# Designing a minibinder for an Amycolatopsis septum formation-related protein

The target is a septum formation-related domain-containing protein from Amycolatopsis, possibly a single domain of it.

Target sequence: MASRTPARRTLTTGLLAAALVLSGCATEVGGRAVAGSTGGTQPAPSKAPAPSKGPVAEPGQCVLGTSPAPVDCAKPHHVEVTKAGTFGPELPAARPEADVIFKAALPECRAEAAKYLGSTDFDASTLAAWMLWAPADEWAAGNRWYRCGVAQLATDGKAVERTGSVKGALTGEKFFEFQVCSAVKPLEAAVKRIACTEPHHAEGLRVVTMGKPTDPLPSPEEFNAAARPVCGETLTKYLGTATREDVVATWRWPSQTEWEQGFTNLTCFAQTDVAVTGTLRNIGTAPLPGG

Starting binder: MNRLVRRFLNLFKRYVDSGGDDFEELEDEMERVADEMARNGLDEELDALFEEMEREAQEVLGERQQFRFFRFLKRLKRKAR

Every structure here is a prediction, and every effect comes from a computed assessment of that predicted interface, not from measurement.

## Trial 1

Q: The starting binder cannot be placed reliably, so its contacts are unknown. What do p.Val60Ile in helix 3 and p.Arg71Pro in helix 4 do?

A: The modelled interface improves greatly, and both changes stay. Ile60 rests against target Lys158 and forms a backbone-to-backbone hydrogen bond with Ala159, while Pro71 meets target Asp99. The longer side chain at 60 may help seat the binder, though either change could be responsible.

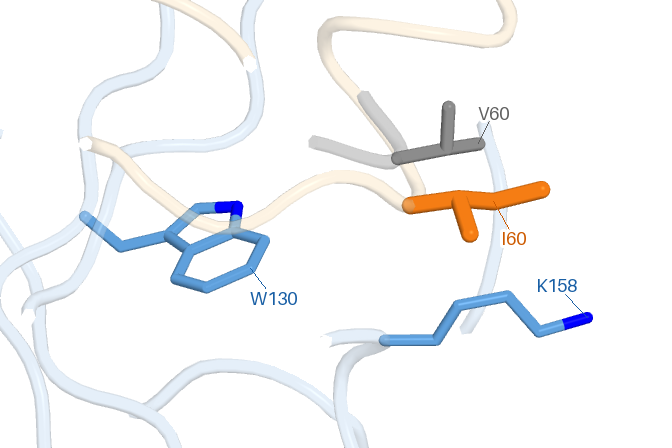
p.Val60Ile near target Trp130 and Lys158, with the old side chain gray, the new one orange and target residues blue. In every panel, a dashed line is a polar contact in that particular model; the description keeps to bonds found in a majority of the models.

## Trial 2

Q: In helix 4, binder Glu63 touches target Leu106, Ala129 and Phe263 and forms a salt bridge with Arg110, close to the like-charged Asp123. Pro71 touches target Asp99. How do p.Glu63Asp and p.Pro71Asn fare?

A: Against the best design so far, they are computed to be very unfavorable. The binder loses any dependable placement, leaving no contacts to explain why.

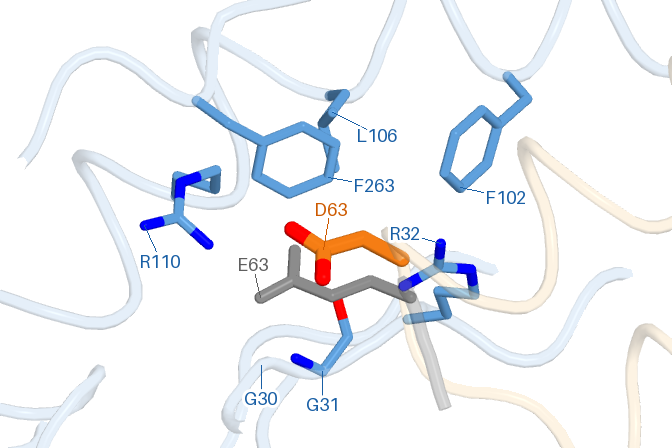
p.Glu63Asp overlaid on the earlier pose, near target Phe102, Leu106, Arg110 and Phe263.

## Trial 3

Q: Binder Lys13, in helix 1, has no consistent partner. Glu59, in helix 3, touches target Gly65 and Thr66 and hydrogen-bonds to the latter's backbone. What follows from p.Lys13Glu and p.Glu59Gln?

A: The modelled interface improves, making this the best design so far. Glu13 reaches target Leu16, and Gln59 keeps the Thr66 hydrogen bond. The binder repositions, and its Arg64 loses a salt bridge to target Glu258. The added helix 1 contact may help, as may removing a charge beside the target's backbone.

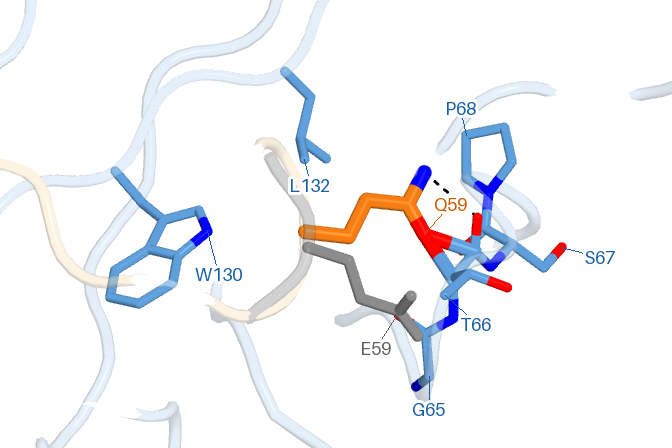
p.Glu59Gln near target Gly65, Thr66 and Trp130, with the old binder overlaid on the new pose.

## Trial 4

Q: Binder Glu63 now touches target Phe102 and Phe263, still near Arg110 and Asp123. Farther along helix 4, Lys77 forms a salt bridge with target Glu97. What about p.Glu63Pro with p.Lys77Arg?

A: The modelled interface deteriorates sharply. Pro63 lies against target Ala128 and Trp130, without the Arg110 bridge, while Arg77 still pairs with Glu97. As the binder moves, its Arg64 swaps target Asp123 for Glu258. The rearranged charge pairs may be costly, but neither change can be blamed alone.

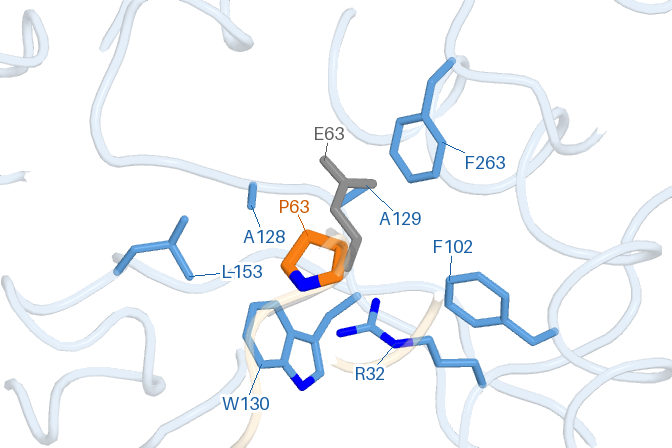
p.Glu63Pro among target Phe102, Ala128, Trp130 and Phe263.

## Trial 5

Q: Binder Phe12, in helix 1, grazes target Leu16, and Ala48, in helix 3, makes no lasting contact. What comes of p.Phe12Leu and p.Ala48Lys?

A: The pair is computed to be unfavorable. Leu12 only brushes target Leu20, and Lys48 finds no partner. In the altered pose, binder Arg64 gains a salt bridge to target Glu258, while binder Asp21 loses one to target Lys192. The effect may be indirect, through the way the binder's helices sit.

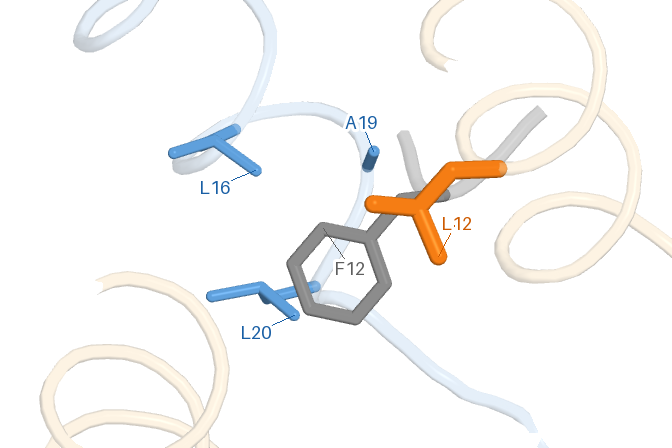
p.Phe12Leu beside target Leu16, Ala19 and Leu20.

## Trial 6

Q: In helix 3, binder Glu56 touches target Leu15. Gln58 lies against target Leu132 and Trp133, with backbone-mediated hydrogen bonds to Trp130 and Trp133. What happens with p.Glu56Tyr and p.Gln58Tyr?

A: The modelled interface is essentially unchanged, and the best design so far stands. Tyr56 meets target Leu11 and Thr66, and Tyr58 reproduces the glutamine's interactions. The binder settles differently and its Gln59 adds contacts, for no net gain. Tyrosine may pass at 58 because it can both pack and hydrogen-bond.

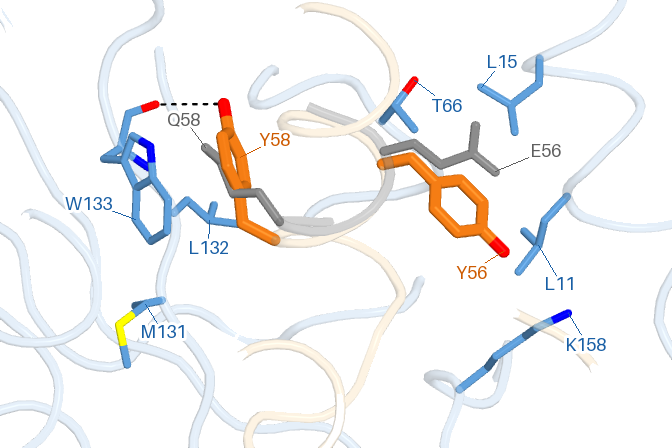
p.Glu56Tyr and p.Gln58Tyr near target Leu11, Thr66, Leu132 and Trp133.

## Trial 7

Q: Binder Asp21, in helix 2, pairs with target Lys192. Arg64, in helix 4, pairs with target Asp123 and touches Phe263, but sits near the like-charged Arg110. How do p.Asp21Ala and p.Arg64Phe compare?

A: They are computed to be strongly unfavorable. Ala21 loses contact, Phe64 retains only target Phe263, and binder Gln65 leaves target Gly157 as the pose adjusts. The lost salt bridges probably outweigh any relief from repulsion.

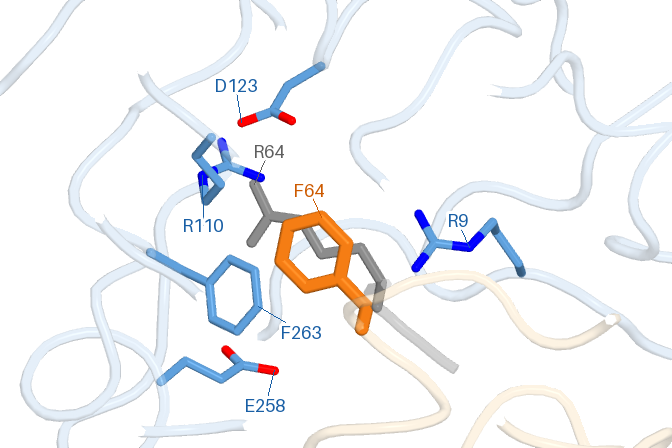
p.Arg64Phe near target Arg110, Asp123, Glu258 and Phe263.

## Trial 8

Q: Binder Ala48 has no regular target contact, while Gln66, in helix 4, rests against target Phe102. What is the effect of p.Ala48Ser and p.Gln66Phe?

A: A large deterioration of the modelled interface follows, and the binder's position becomes uncertain. A rigid ring at 66 might crowd the target's aromatic residues, but no reliable contacts are available to confirm that.

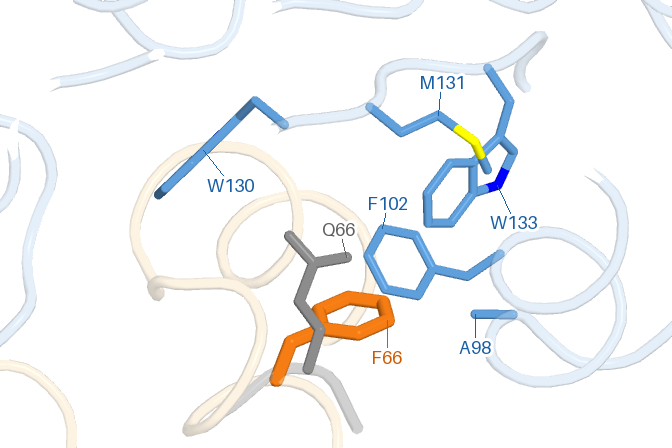
p.Gln66Phe near target Phe102, Trp130 and Trp133.

## Trial 9

Q: In helix 4, binder Lys74 touches target Glu97 and forms a salt bridge with Asp99. What if p.Lys74Gly is combined with p.Ala48Lys, away from the contacts?

A: The modelled interface deteriorates. The binder moves, Gly74 hardly reaches target Glu97, and Lys48 remains unpartnered. Glycine removes a positive charge from an acidic patch and tends to destabilize helices, a plausible cost. However, Lys48 also features in trial 5 and may share the blame.

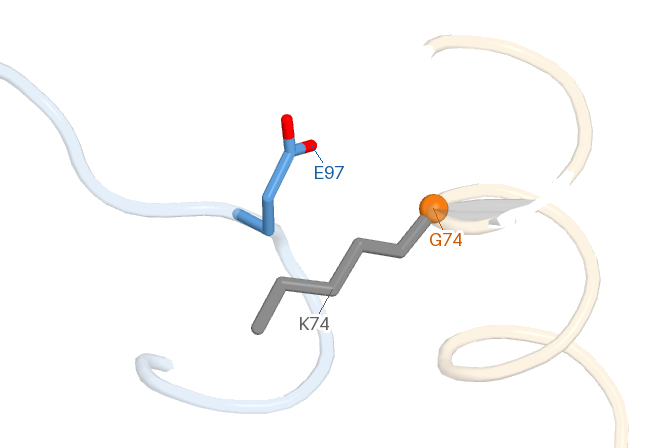
p.Lys74Gly near target Glu97, with the old binder overlaid on the new pose.

## Trial 10

Q: Binder Ile60 touches target Lys158 and bonds to the Ala159 backbone. Gln65, in helix 4, touches target Gly157 and hydrogen-bonds to the Asp156 backbone. Where do p.Ile60Val and p.Gln65Ser lead?

A: The result is computed to be unfavorable. Val60 keeps the backbone bond but not the Lys158 contact, and Ser65 disengages. With the binder repositioned, its Glu63 leaves target Phe102, though its Arg64 gains target Glu258. Both shorter side chains seem to lack the reach for this target loop.

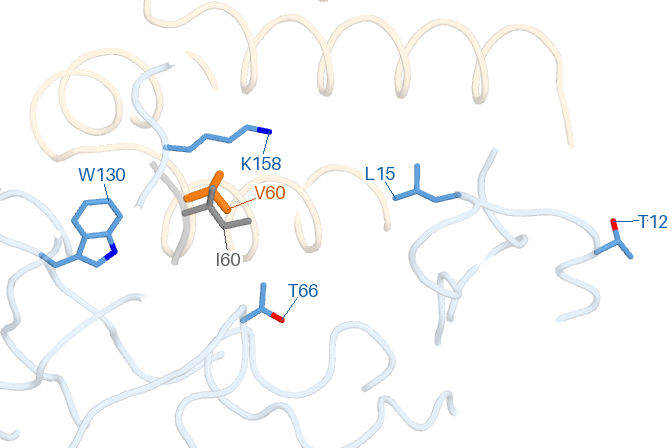
p.Ile60Val near target Leu15, Trp130 and Lys158.

## Trial 11

Q: Binder Glu56 lies against target Leu15, and Lys74 against target Glu97 and Asp99. What do p.Glu56Val and p.Lys74Arg bring?

A: This combination is computed to be favorable and becomes the best design so far. In a somewhat different pose, Val56 lightly contacts target Leu15 and Thr66, while Arg74 preserves the Glu97 contact and Asp99 salt bridge. Valine may suit a leucine neighbor, or arginine the acidic patch, but the contacts do not settle which matters.

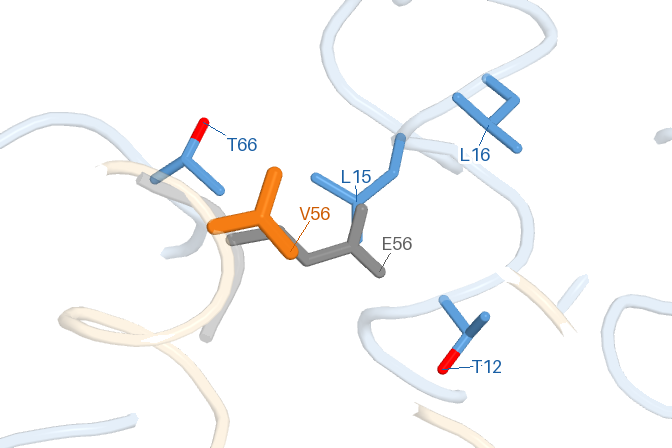
p.Glu56Val near target Thr12, Leu15, Leu16 and Thr66.

## Trial 12

Q: Binder Gln59 touches target Thr66 and Leu132 and hydrogen-bonds with Thr66 and Trp130. Glu63 touches target Phe102, Ala129 and Phe263 and pairs with Arg110, near Asp123. Phe67, in helix 4, meets target Phe102, Thr257, Glu258, Gln261 and Phe263. How do p.Gln59Ala, p.Glu63Pro and p.Phe67Ile fare together?

A: The modelled interface improves, and all three are carried forward. Ala59 still touches target Thr66, Pro63 fits against Ala128, Trp130 and Phe263, and Ile67 keeps the old partners except Thr257. The binder resettles, bringing its Leu9, Glu52 and Ile60 against target Leu20, Ala19 and His78, respectively, and its Arg64 away from target Arg110.

Smaller side chains may allow a closer fit, and proline suits the start of a helix. Since Pro63 also appears in trial 4, its value probably depends on the accompanying residues.

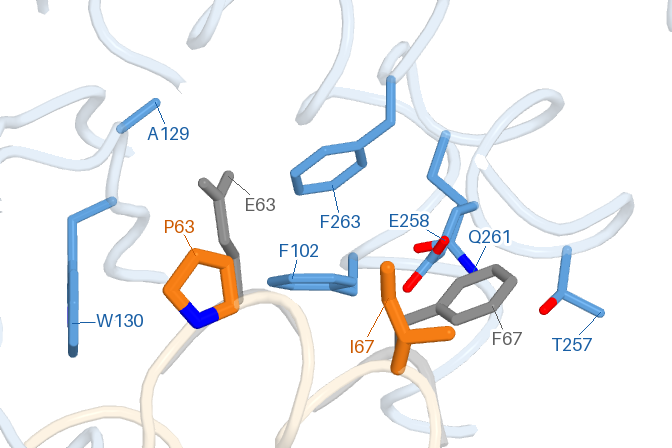
p.Glu63Pro and p.Phe67Ile near target Phe102, Trp130, Gln261 and Phe263.

## Trial 13

Q: Binder Pro63 sits against target Ala128, Trp130 and Phe263, and Pro71 against target Asp99. What results from p.Pro63Val and p.Pro71Lys?

A: Relative to the best design so far, the modelled interface deteriorates. Val63 exchanges target Ala128 for Phe102. Lys71 merely skims target Thr257 and forms no salt bridge with Asp99. The prolines may help shape helix 4 for this surface, though their roles are not separated.

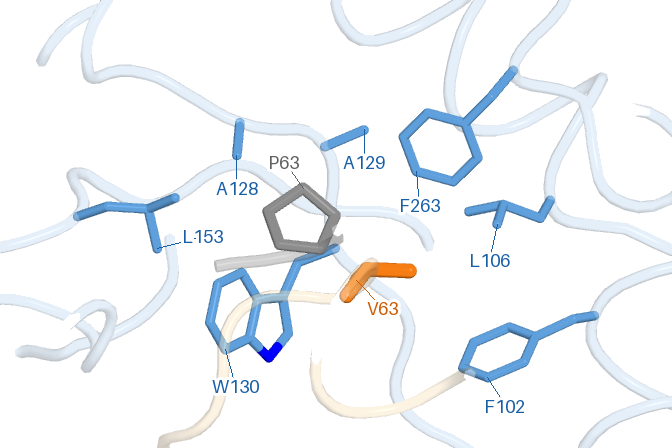
p.Pro63Val among target Phe102, Ala128, Trp130 and Phe263.

## Trial 14

Q: Binder Glu52, in helix 3, touches target Ala19, while Arg74 touches target Glu97 and pairs with Asp99. What do p.Glu52Gln and p.Arg74Tyr do?

A: They are computed to be unfavorable. Gln52 adds target Leu15, but Tyr74 keeps only Glu97. Binder Asp21 also loses target Lys192, and binder Ile67 loses target Phe102. Together with trial 9, this suggests that position 74 needs a positive charge.

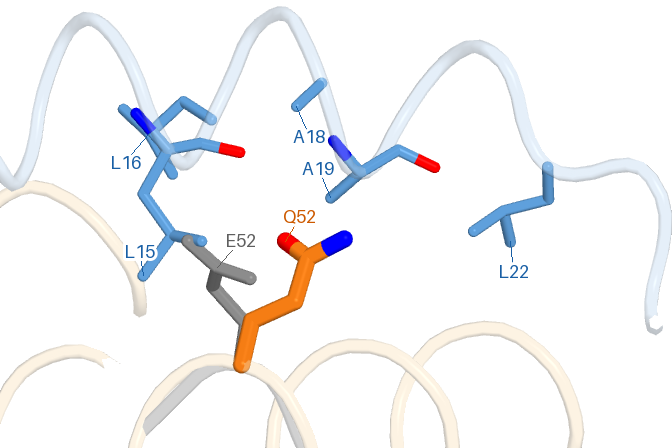
p.Glu52Gln beside target Leu15, Leu16 and Ala19.

## Trial 15

Q: Binder Gln58 touches target Leu132 and Trp133 and has a backbone hydrogen bond with Trp130. Leu61, in the loop after helix 3, grazes target Trp130 and Gly157. How about p.Gln58Leu and p.Leu61Gln?

A: The modelled interface deteriorates. Leu58 retains the bond and Trp133 but loses Leu132, while Gln61 stays peripheral. Binder Ile60 trades target His78 and Lys158 for Thr12, and binder Leu9 leaves target Leu16. Either change could be disturbing the fit around the loop.

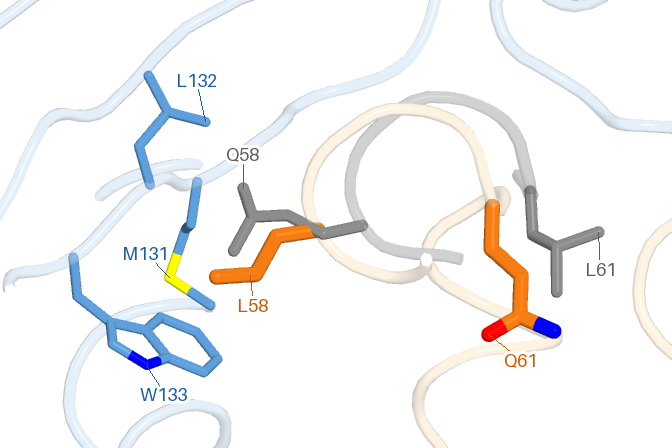
p.Gln58Leu and p.Leu61Gln, with target Met131, Leu132 and Trp133.

## Trial 16

Q: Binder Gln58 lies along target Trp130, Leu132 and Trp133, and Ile67 meets target Phe102, Glu258, Gln261 and Phe263. What happens with p.Gln58Phe and p.Ile67Pro?

A: The changes are computed to be highly unfavorable, and no trustworthy placement emerges. Proline may distort helix 4 at a central contact. Since the similarly sized tyrosine is tolerated at 58 in trial 6, it is the likelier cause, though that remains an inference.

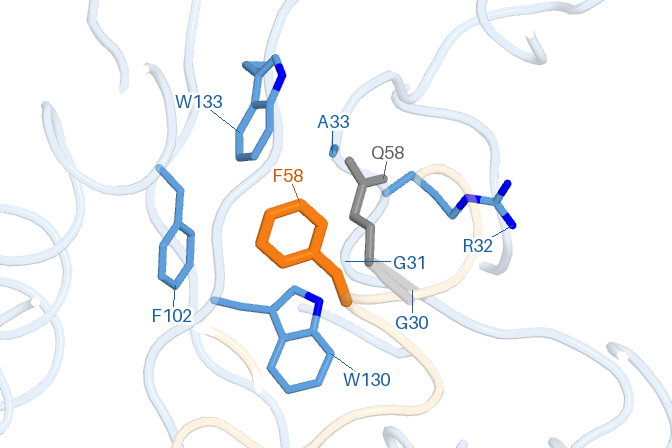
p.Gln58Phe near target Phe102, Trp130 and Trp133.

## The final design

The best design overall comes from trial 12. It carries p.Lys13Glu, p.Glu56Val, p.Glu59Ala, p.Val60Ile, p.Glu63Pro, p.Phe67Ile, p.Arg71Pro and p.Lys74Arg. Its modelled interface is greatly improved over the start and is predicted with confidence.

Final binder: MNRLVRRFLNLFERYVDSGGDDFEELEDEMERVADEMARNGLDEELDALFEEMERVAQAILGPRQQIRFFPFLRRLKRKAR

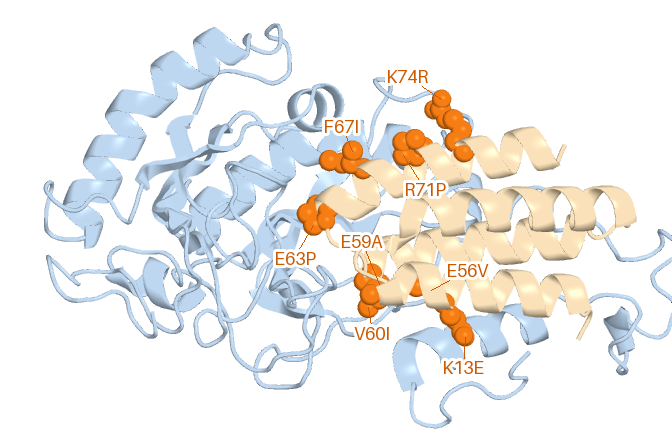
The final complex, with the target pale blue, the binder pale orange and side chains that differ from the start as orange spheres.

## What this target wants

The predictions favor a nonpolar core on helix 4, with compact Pro63, Ile67 and aromatic Phe70 covering the target surface around Phe102, Trp130, Trp133 and Phe263. Binder Pro71 sits nearby, against target Asp99. Helix 1 adds Val5, Leu9 and Phe12 against target Leu16 and Leu20.

Around the binder's helix 3 to helix 4 turn, they favor enough reach to engage the target's strands and loops: glutamine or tyrosine at 58 beside target Trp133, isoleucine at 60 against target Lys158, and glutamine at 65 for the target Asp156 backbone. Small side chains suffice at 56 and 59.

They also favor complementary charges. Binder Arg64 pairs with target Asp123 and Glu258, binder Arg74 and Lys77 with target Asp99 and Glu97, and binder Asp21 with target Lys192.

The computed results argue against removing the charges at 21, 64 and 74, shortening 60 and 65, replacing Pro71, or introducing phenylalanine at 66 or proline at 67. Because every trial combines changes, these preferences are inferred and may depend on the surrounding sequence.